Designing a nanobody against a bacterial GNAT-family acetyltransferase

The target is a bacterial acetyltransferase of the GNAT family: MNYTLTTIRDSPHLRAQLGPLDNEGWPPFMTNDPVADKHWPFLCETLPQYQLMLSNKENQVIAAGYTVPLYWDGTIEGLPESWEDALIQGTTPHQNRKPNTLSALAIVIRPSFRGQKLSTQIVQGMRALAQHYGYTSLIAPVRPSLKSRYPLIPMEDYIRWTREDGLPFDPWMRVHARLGARILKVAPRSMVIPGTVQDWERWSGMKLPQSGAYIIPEALVPLELSHERNEGIYIEPNVWMQHQIS

The starting design is a 123-residue nanobody: QVQLQESGGGLVQAGSSLRLACAATGSISSFILMGWYRQAPGKQRGMVAIIRRDDYTYYADSVKGRFTISRDNAKNTVYLQMNSLKPEDTATYYCHAEDTTRVGGRLDLEDYWGQGTQVTVSS

Modelled complex:
């Protein structure tokens, strides 16, 4: 193990590296979710013990894993509605319910360090964090890594694609499955990202000269664009997966 | 200001059908999505069905094949046709809509909820 796994709470001197790392790790449109704009700042400020970082011997942060604690009754129906809902639940004070579950929100890997299974190490770290706090589950609203190559296939169909060995077709879902996670359900409105036509041209690097559905780089489903409304709406589905911890 | 008003709830026997309607005071063709959620006593509110502005629909697994969401832009109404009702469908059903709003130089999101209509399915 050449890298050190830590948290913002235990290694606060590394926190300043997260902003640049996050900017490198996301498609441009993904950082424009209005719910995230409201609630993300509270992750690092109020939940530093839940935010994982992987650093090398030079104290460079090369990967991060973001999580929130929440209450979950263990049923499909009781899952957070979405990635956005998990973020809101985890960053909003709870008066009456003690957390029992850790929800993953994001894993970011510095591009020059991809291909070293660092995302697997971060998931294992999230499982260990859930165990450390005595939580019963780690749940994740998984963004399947190859779904953007099949943007016209509904997510509910895509998640049933399997290899001959029975594991998920999608490589990122397969990493979770190899660690023992199971698929629970599709969250069909996991992130909603609005923008003007100009915003979407800037974020995609494409000219978008007419109304219609567009396939945008790295998007999991088509973008709906209306010149009449000067509006592009991206509604991303994700896949709830569960790691049972205790 | 946007208001959503549900109707069509009631008490029915298992196996029956009901049709819920949600009338809006604004044009429903401008909302980016509308949907139906339900909440039984002691349970969390859960999604039942969503219809997006581009007519894509999604259903909770528990209602697939029995429920159908649709909309009529001319009547400014979203419907939930509920067939083969079961006692476990008993809940308060809420209409939901989501739209964009302008906050300074960017688009933000705003959601609206109805007050709910009761559906009770006896065995």
């Amino acid at each position: 193990m050449n890298y050190t796994l830590t948290t913002i709470r235990d290694s606060p001197h590394l926190r300043a590296q997260l902003g640049p790392l996050d900017n490198e790790g996301w498609p441009p449109f993904m950082t424009n979710d209005p719910v995230a704009d409201k609630h993300w700042p509270f992750l690092c400020e109020t939940l530093p013990q839940y935010q994982l970082m992987l650093s090398n011997k030079e104290n460079q942060v090369i990967a991060a894993g973001y999580t929130v604690p929440l209450y979950w009754d263990g049923t499909i129906e009781g899952l957070p509605e979405s990635w956005e809902d998990a973020l809101i639940q985890g960053t909003t004070p709870h008066q009456n319910r003690k957390p029992n579950t850790l929800s993953a929100l994001a894993i970011v890997i510095r591009p020059s360090f991809r291909g070293q299974k660092l995302s697997t190490q971060i998931v294992q770290g999230m499982r260990a964090l859930a165990q450390h706090y005595g939580y019963t589950s780690l749940i994740a609203p998984v963004r399947p890594s190859l779904k953007s190559r099949y943007p016209l296939i509904p997510m509910e169909d895509y998640i049933r694609w399997t290899r001959e060995d029975g594991l998920p077709f999608d490589p990122w879902m397969r990493v979770h499955a190899r660690l023992g996670a199971r698929i629970l359900k599709v969250a069909p409105r996991s992130m909603v990202i609005p923008g003007t036509v100009q915003d979407w041209e800037r974020w995609s690097g494409m000219k978008l000269p007419q109304s219609g559905a567009y396939i945008i780089p790295e998007a999991l489903v088509p973008l709906e664009l209306s010149h009449e409304r000067n509006e592009g709406i991206y509604i991303e589905p994700n896949v709830w997966m569960q790691h049972q911890i205790s | 200001q946007v208001q959503l008003q549900e109707s069509g709830g009631g008490l029915v026997q298992a196996g029956s059908s009901l049709r819920l309607a949600c009338a809006a005071t604004g044009s429903i063709s401008s909302f980016i999505l509308m949907g139906w959620y339900r909440q039984a006593p002691g349970k969390q509110r859960g999604m039942v069905a969503i219809i997006r502005r581009d007519d894509y629909t999604y259903y909770a697994d528990s209602v697939k094949g029995r429920f159908t969401i649709s909309r009529d832009n001319a009547k400014n109404t979203v419907y939930l046709q509920m067939n083969s009702l079961k006692p476990e469908d008993t809940a308060t059903y809420y209409c939901h809509a989501e739209d964009t709003t302008r906050v300074g130089g960017r688009l933000d999101l705003e959601d609206y909820w109805g007050q709910g209509t009761q559906v009770t399915v006896s065995s």

All structures and outcomes here are computed predictions, not assay measurements. Residues are numbered sequentially along each chain, without an antibody numbering scheme, and belong to the nanobody unless marked as the target's.

The starting design engages the target with all three CDRs and some framework. In CDR1, Ile32 rests on target Ile233 and Leu33 on target Arg189. In CDR2, Arg53 forms salt bridges with target Glu224 and Glu231, while Tyr58 lies against target Val186 and Pro188. In CDR3, Glu98 pairs with target Arg189, and Leu107 and Leu109 cover the area around target Pro194. Each variant is made from, and compared with, the working design, the best one so far.

1. What happens with Ser29Gln and Ser30Asp in CDR1, together with Glu98Leu in CDR3? Prediction: the variant scores above the start and becomes the working design. Position 29 loses a backbone hydrogen bond to target Arg229, which position 30 only grazes before and after. Position 98 trades its salt bridge with target Arg189 for packing against target Val192. That nonpolar contact may be worth more than the charge pair, but none of the three changes is tested alone.

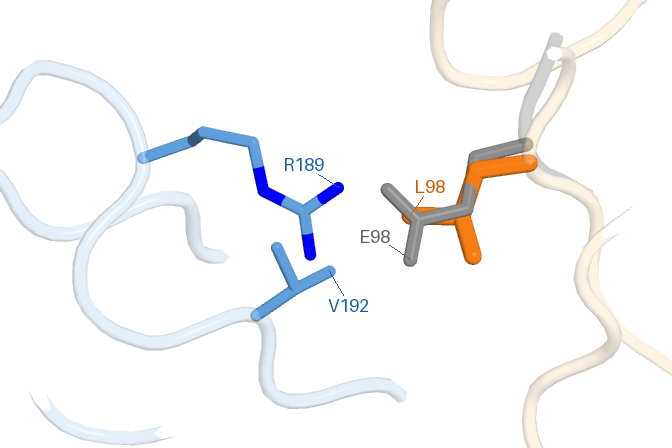
Glu98Leu beside target Arg189 and Val192, with the old side chain gray, the new one orange and target residues blue. In every panel, a dashed line is a polar contact in that particular model; a bond that most other predictions lack is treated as absent in the text.

2. How does Tyr58Phe in CDR2 fare? Prediction: it scores below the working design and is dropped. With or without its hydroxyl, the ring rests on target Pro188, and Gln29 even gains a backbone hydrogen bond to target Arg229. The contacts do not explain the decline.

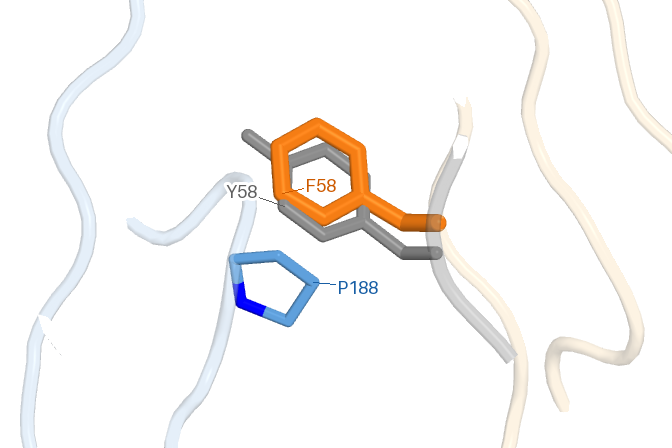
Tyr58Phe beside target Pro188.

3. What about Ile32Met in CDR1 with Arg102Ser in CDR3? Prediction: the pair scores below the working design, which stays. Met32 extends isoleucine's contact with target Ile233 to target Val192 and Ile235, but Ser102 loses arginine's hydrogen bond to the backbone of target Arg229. That loss may outweigh the wider packing, or flexible methionine may simply fit less well.

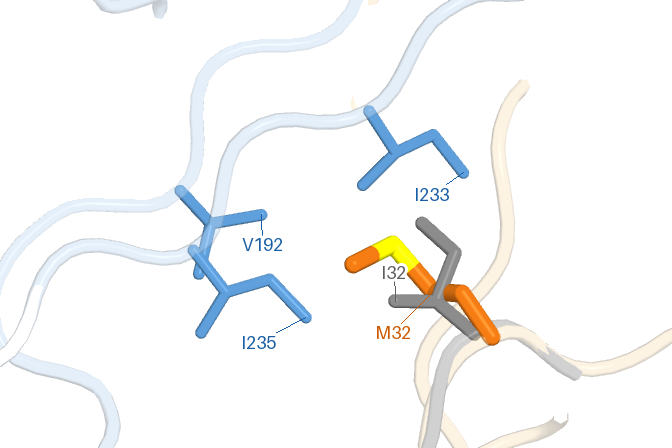
Ile32Met among target Val192, Ile233 and Ile235.

4. What does Leu98Arg do in CDR3? Prediction: the variant scores far below the working design and is set aside. The nanobody adopts a different pose. Where leucine touched target Val192, arginine forms a salt bridge with target Glu45 and a hydrogen bond to the backbone of target Pro41, close to the like charge of target Arg15. A positive side chain probably suits the original site poorly, between a nonpolar valine and target Arg189.

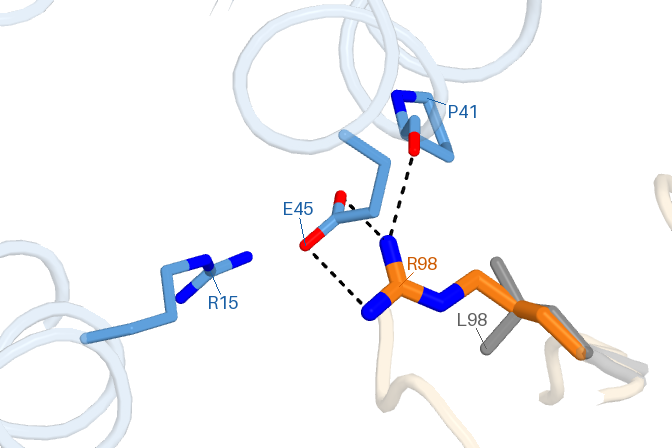
Leu98Arg with target Arg15, Pro41 and Glu45, the old binder overlaid.

5. Next is Leu33Asn in CDR1: what follows? Prediction: it scores far below the working design and is not kept. Leucine lies against target Arg189, whereas asparagine hardly reaches it. Arginine has a hydrocarbon stem beneath its charged tip, and a short polar amide is probably a poor partner for that surface.

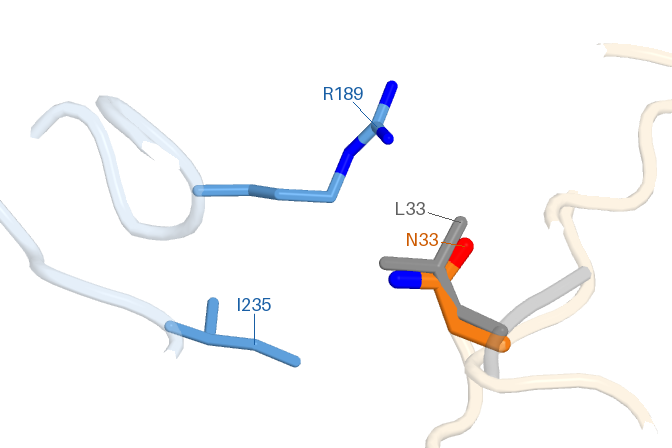
Leu33Asn near target Arg189 and Ile235.

6. What comes of Tyr58Met in CDR2 with Thr100Tyr and Leu107Gln in CDR3? Prediction: the combination scores far below the working design and is discarded. No reliable pose emerges, so only the old contacts are known: Tyr58 on target Pro188, Thr100 hydrogen-bonded to target Glu231, and Leu107 along target Pro194, Gly195 and Thr196. Losing a ring, enlarging a small hydrogen-bond donor or making a nonpolar contact polar could each be responsible.

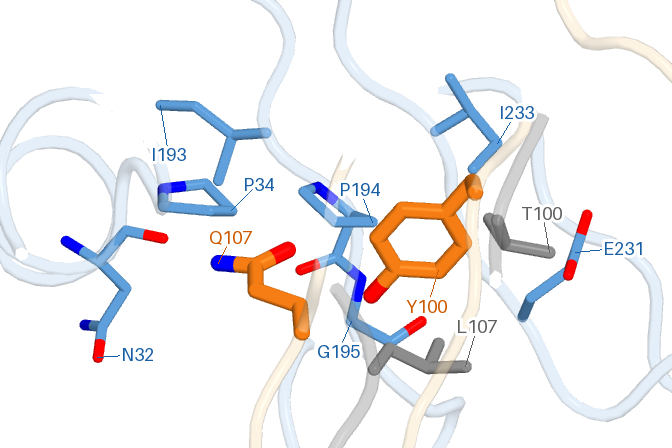
Leu107Gln and Thr100Tyr overlaid on the earlier pose, near target Pro194, Gly195 and Glu231.

7. How do Asp30Phe, Tyr58Ala and Leu109Ala, one in each CDR, fare together? Prediction: far below the working design is where they score, and none is kept. The nanobody cannot be placed with confidence. Asp30 only brushed target Arg229, but Tyr58 covered target Pro188, and Leu109 met target Pro34, Val192 and Pro194. The alanines plausibly leave too little side chain to cover those surfaces.

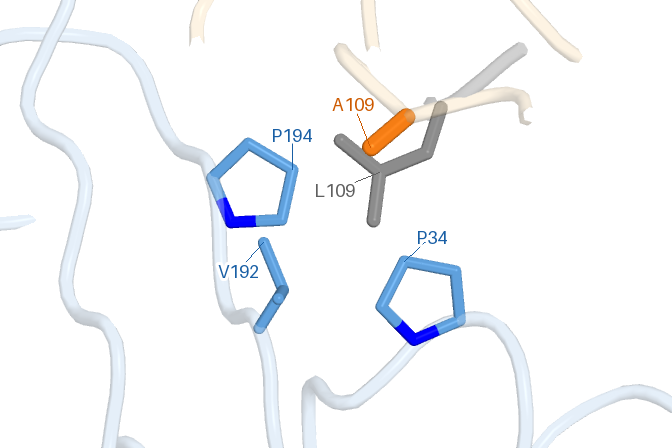
Leu109Ala with target Pro34, Val192 and Pro194.

8. What is the effect of Leu33Pro in CDR1? Prediction: this variant scores far below the working design, which stands. Its pose is uncertain. Proline removes the leucine that lay against target Arg189, and it also restricts the backbone and lacks an amide hydrogen. Lost packing, a distorted loop or both could account for the result.

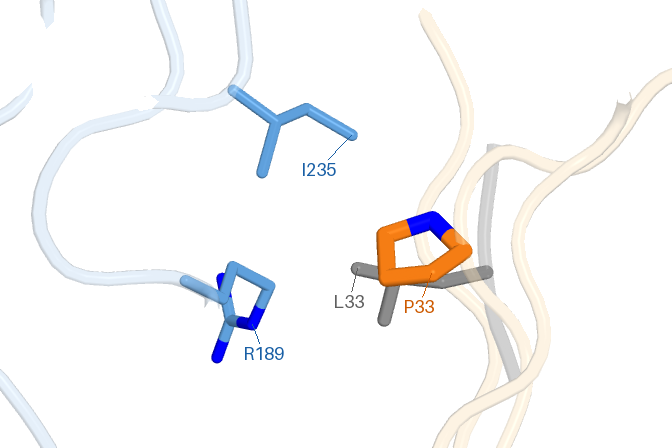
Leu33Pro near target Arg189 and Ile235.

9. What does Arg52Phe bring to CDR2? Prediction: it scores above the working design and replaces it. Both side chains rest on target Ile235, and a nonpolar ring likely suits that isoleucine better than a flexible, charged chain does. Elsewhere, framework Gln44 gains contact with target Tyr71, while Arg106 loses a salt bridge to target Asp37.

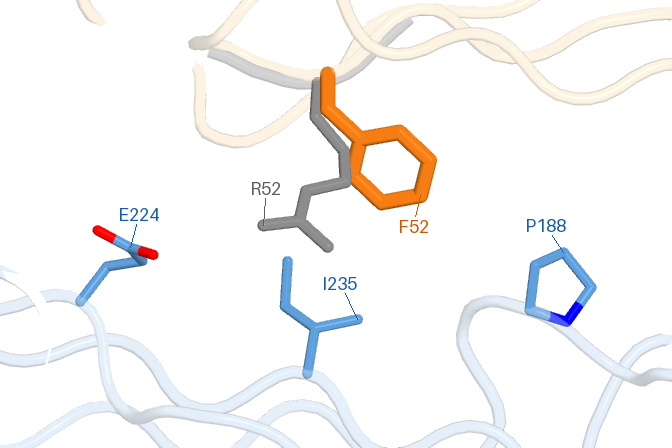
Arg52Phe with target Pro188, Glu224 and Ile235.

10. What happens when CDR3 takes Leu98Ile and Leu109Trp? Prediction: the pair scores far below the working design and is dropped. No dependable pose is found. Leu98 touched target Val192, as did Leu109, which also reached target Pro34 and Pro194. Both replacements are hydrophobic, so shape may be the issue: isoleucine branches nearer the backbone, and tryptophan is much bulkier.

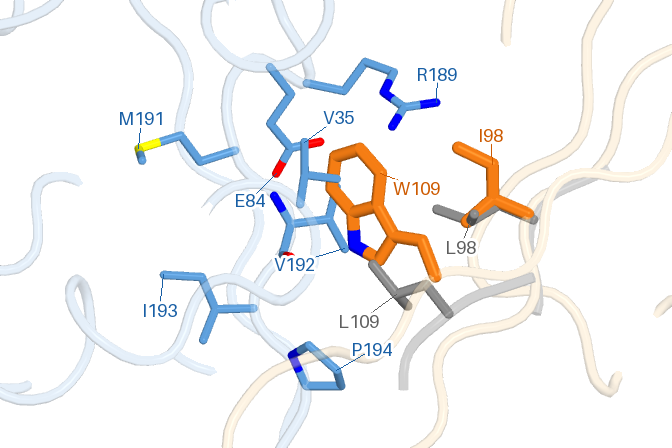
Leu109Trp and Leu98Ile overlaid on the earlier pose, near target Arg189, Val192 and Pro194.

11. How about Asp30Ser and Ile32Phe in CDR1, plus Arg102Tyr in CDR3? Prediction: the variant scores far below the working design, so nothing carries forward. Its placement is unresolved. In the working design, Asp30 now forms a salt bridge with target Arg229, Ile32 sits on target Ile233 and Ile235, and Arg102 only skims the target. Removing the charge pair or crowding the isoleucines could explain the fall.

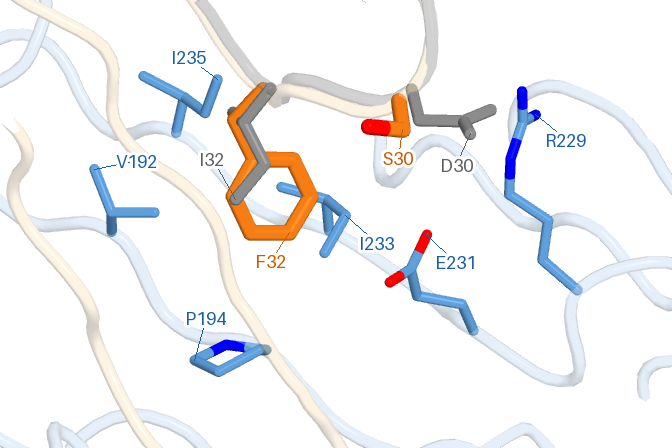
Ile32Phe and Asp30Ser overlaid on the earlier pose, near target Arg229, Ile233 and Ile235.

12. What does Asp108Arg do in CDR3? Prediction: it scores far below the working design and is left behind. Aspartate formed a salt bridge with target Lys38, and with arginine no trustworthy pose appears. The reversal would put two positive charges together, probably turning attraction into repulsion.

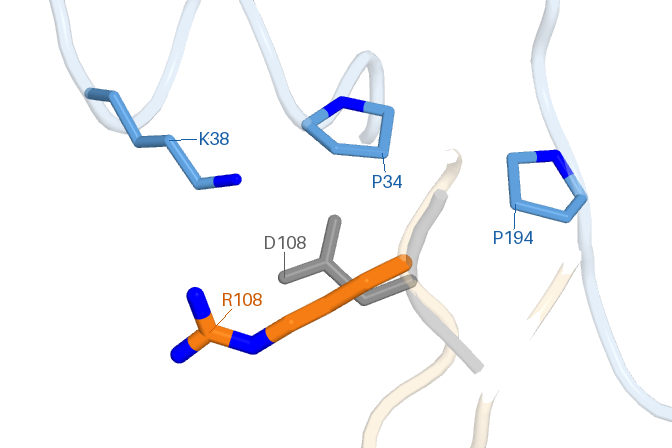
Asp108Arg overlaid on the earlier pose, near target Pro34, Lys38 and Pro194.

13. What follows from Gln29Glu and Ile32Ala in CDR1 with Thr100Leu in CDR3? Prediction: the working design stays, as the variant scores far below it. The pose is again uncertain. Gln29 had little contact with target Arg229, so the other changes are likelier causes. Alanine offers less to target Ile233 and Ile235, and leucine lacks threonine's hydroxyl for bonding to target Glu231.

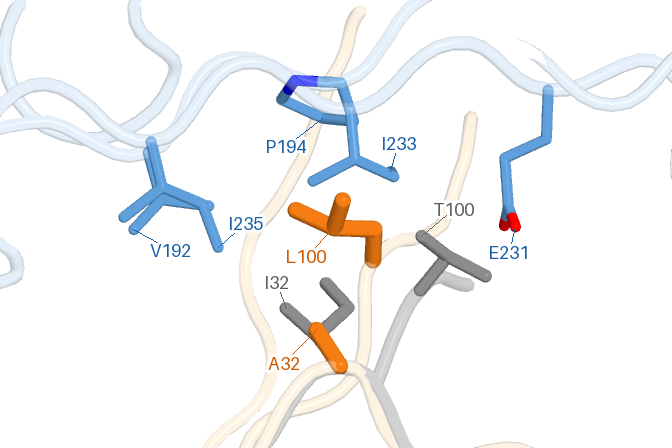
Thr100Leu and Ile32Ala overlaid on the earlier pose, near target Glu231, Ile233 and Ile235.

14. How does Arg53Tyr in CDR2 combine with Leu107Arg in CDR3? Prediction: together they score far below the working design and are discarded. There is no settled pose to inspect. Arg53 lay against target Arg229, despite their like charges, and paired with target Glu231. Leu107 covered target Pro194 to Thr196 and touched target Glu231. Either losing the salt bridge or replacing a nonpolar contact with a charge could be costly.

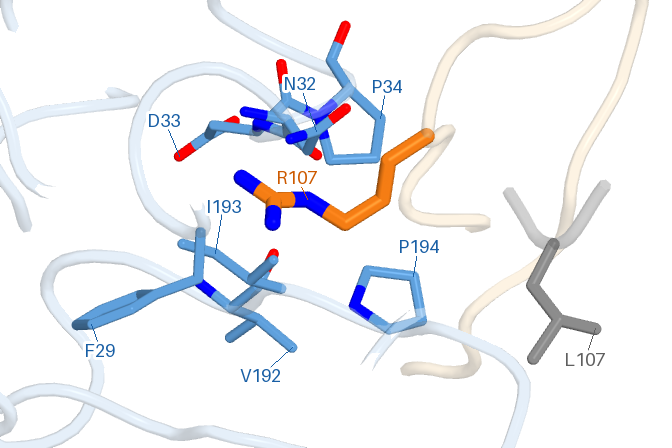
Leu107Arg overlaid on the earlier pose, near target Asp33, Pro34 and Pro194.

15. What about Leu33Phe in CDR1 with Phe52Ala in CDR2? Prediction: this pair scores below the working design and is not adopted. Phe33 keeps the contact with target Arg189 and also reaches target Ile235, which Ala52 no longer touches. Framework Tyr37 gains a hydrogen bond to target Arg189, but Gln44 lets go of target Tyr71. A ring at 33 apparently does not make up for the one removed at 52, though the effects are not separated.

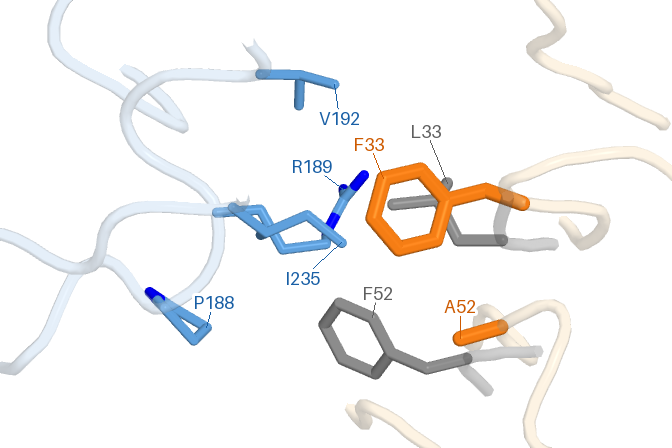
Leu33Phe and Phe52Ala with target Pro188, Arg189, Val192 and Ile235.

16. What do Asp54Thr and Tyr58Phe do together in CDR2? Prediction: the variant scores above the working design and takes its place. Asp54 had no steady contact, whereas neutral Thr54 rests against target Glu224, where an acid risks repulsion. Phe58 keeps tyrosine's contacts with target Glu156 and Pro188 and adds target Val186. Tyr56 also gains a hydrogen bond to target Glu156. Tyr58Phe alone scored lower in an earlier background, so Thr54 may drive the gain, but it is never tested alone.

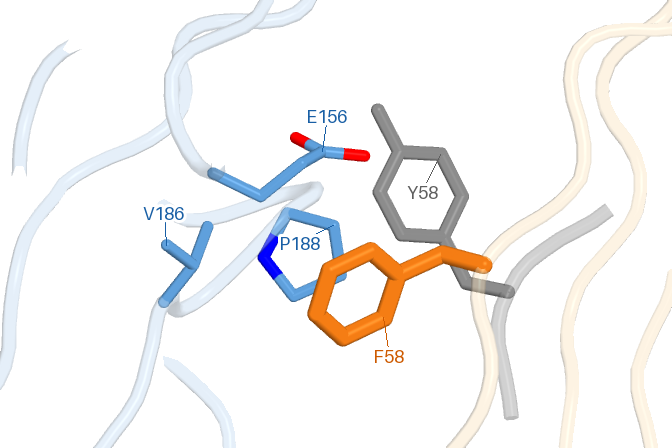
Tyr58Phe with target Glu156, Val186 and Pro188.

That variant is the best overall. It carries Ser29Gln, Ser30Asp, Arg52Phe, Asp54Thr, Tyr58Phe and Glu98Leu, and scores far above the start, with a confidently predicted interface.

Its sequence is: QVQLQESGGGLVQAGSSLRLACAATGSIQDFILMGWYRQAPGKQRGMVAIIFRTDYTFYADSVKGRFTISRDNAKNTVYLQMNSLKPEDTATYYCHALDTTRVGGRLDLEDYWGQGTQVTVSS

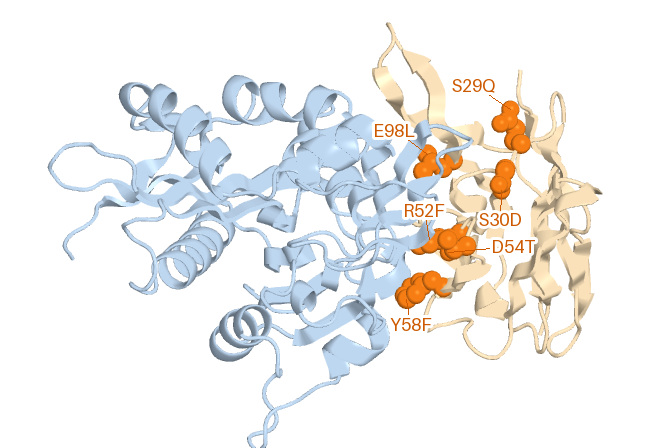
The whole final complex, with the target pale blue, the nanobody pale orange and side chains that differ from the start as orange spheres.

The predictions favor a nonpolar center of well-fitted side chains: Ile32 on target Ile233, Leu33 on target Arg189, Phe52 on target Ile235, a ring at 58 on target Pro188, and leucines at 98, 107 and 109 over target Val192 and Pro194. Around it, they favor matched polar partners: Asp108 for target Lys38, Asp30 for target Arg229, Arg53 and Thr100 for target Glu231, and neutral Thr54 beside target Glu224. Single changes support positions 33, 52, 98 and 108 most directly, while the other preferences rest largely on combined changes and modelled contacts.

The predictions argue against arginine at 98 or 108 and asparagine or proline at 33. More tentatively, they disfavor shrinking the central side chains to alanine, enlarging those at 32 or 109, and giving up the polar contacts with target Glu231.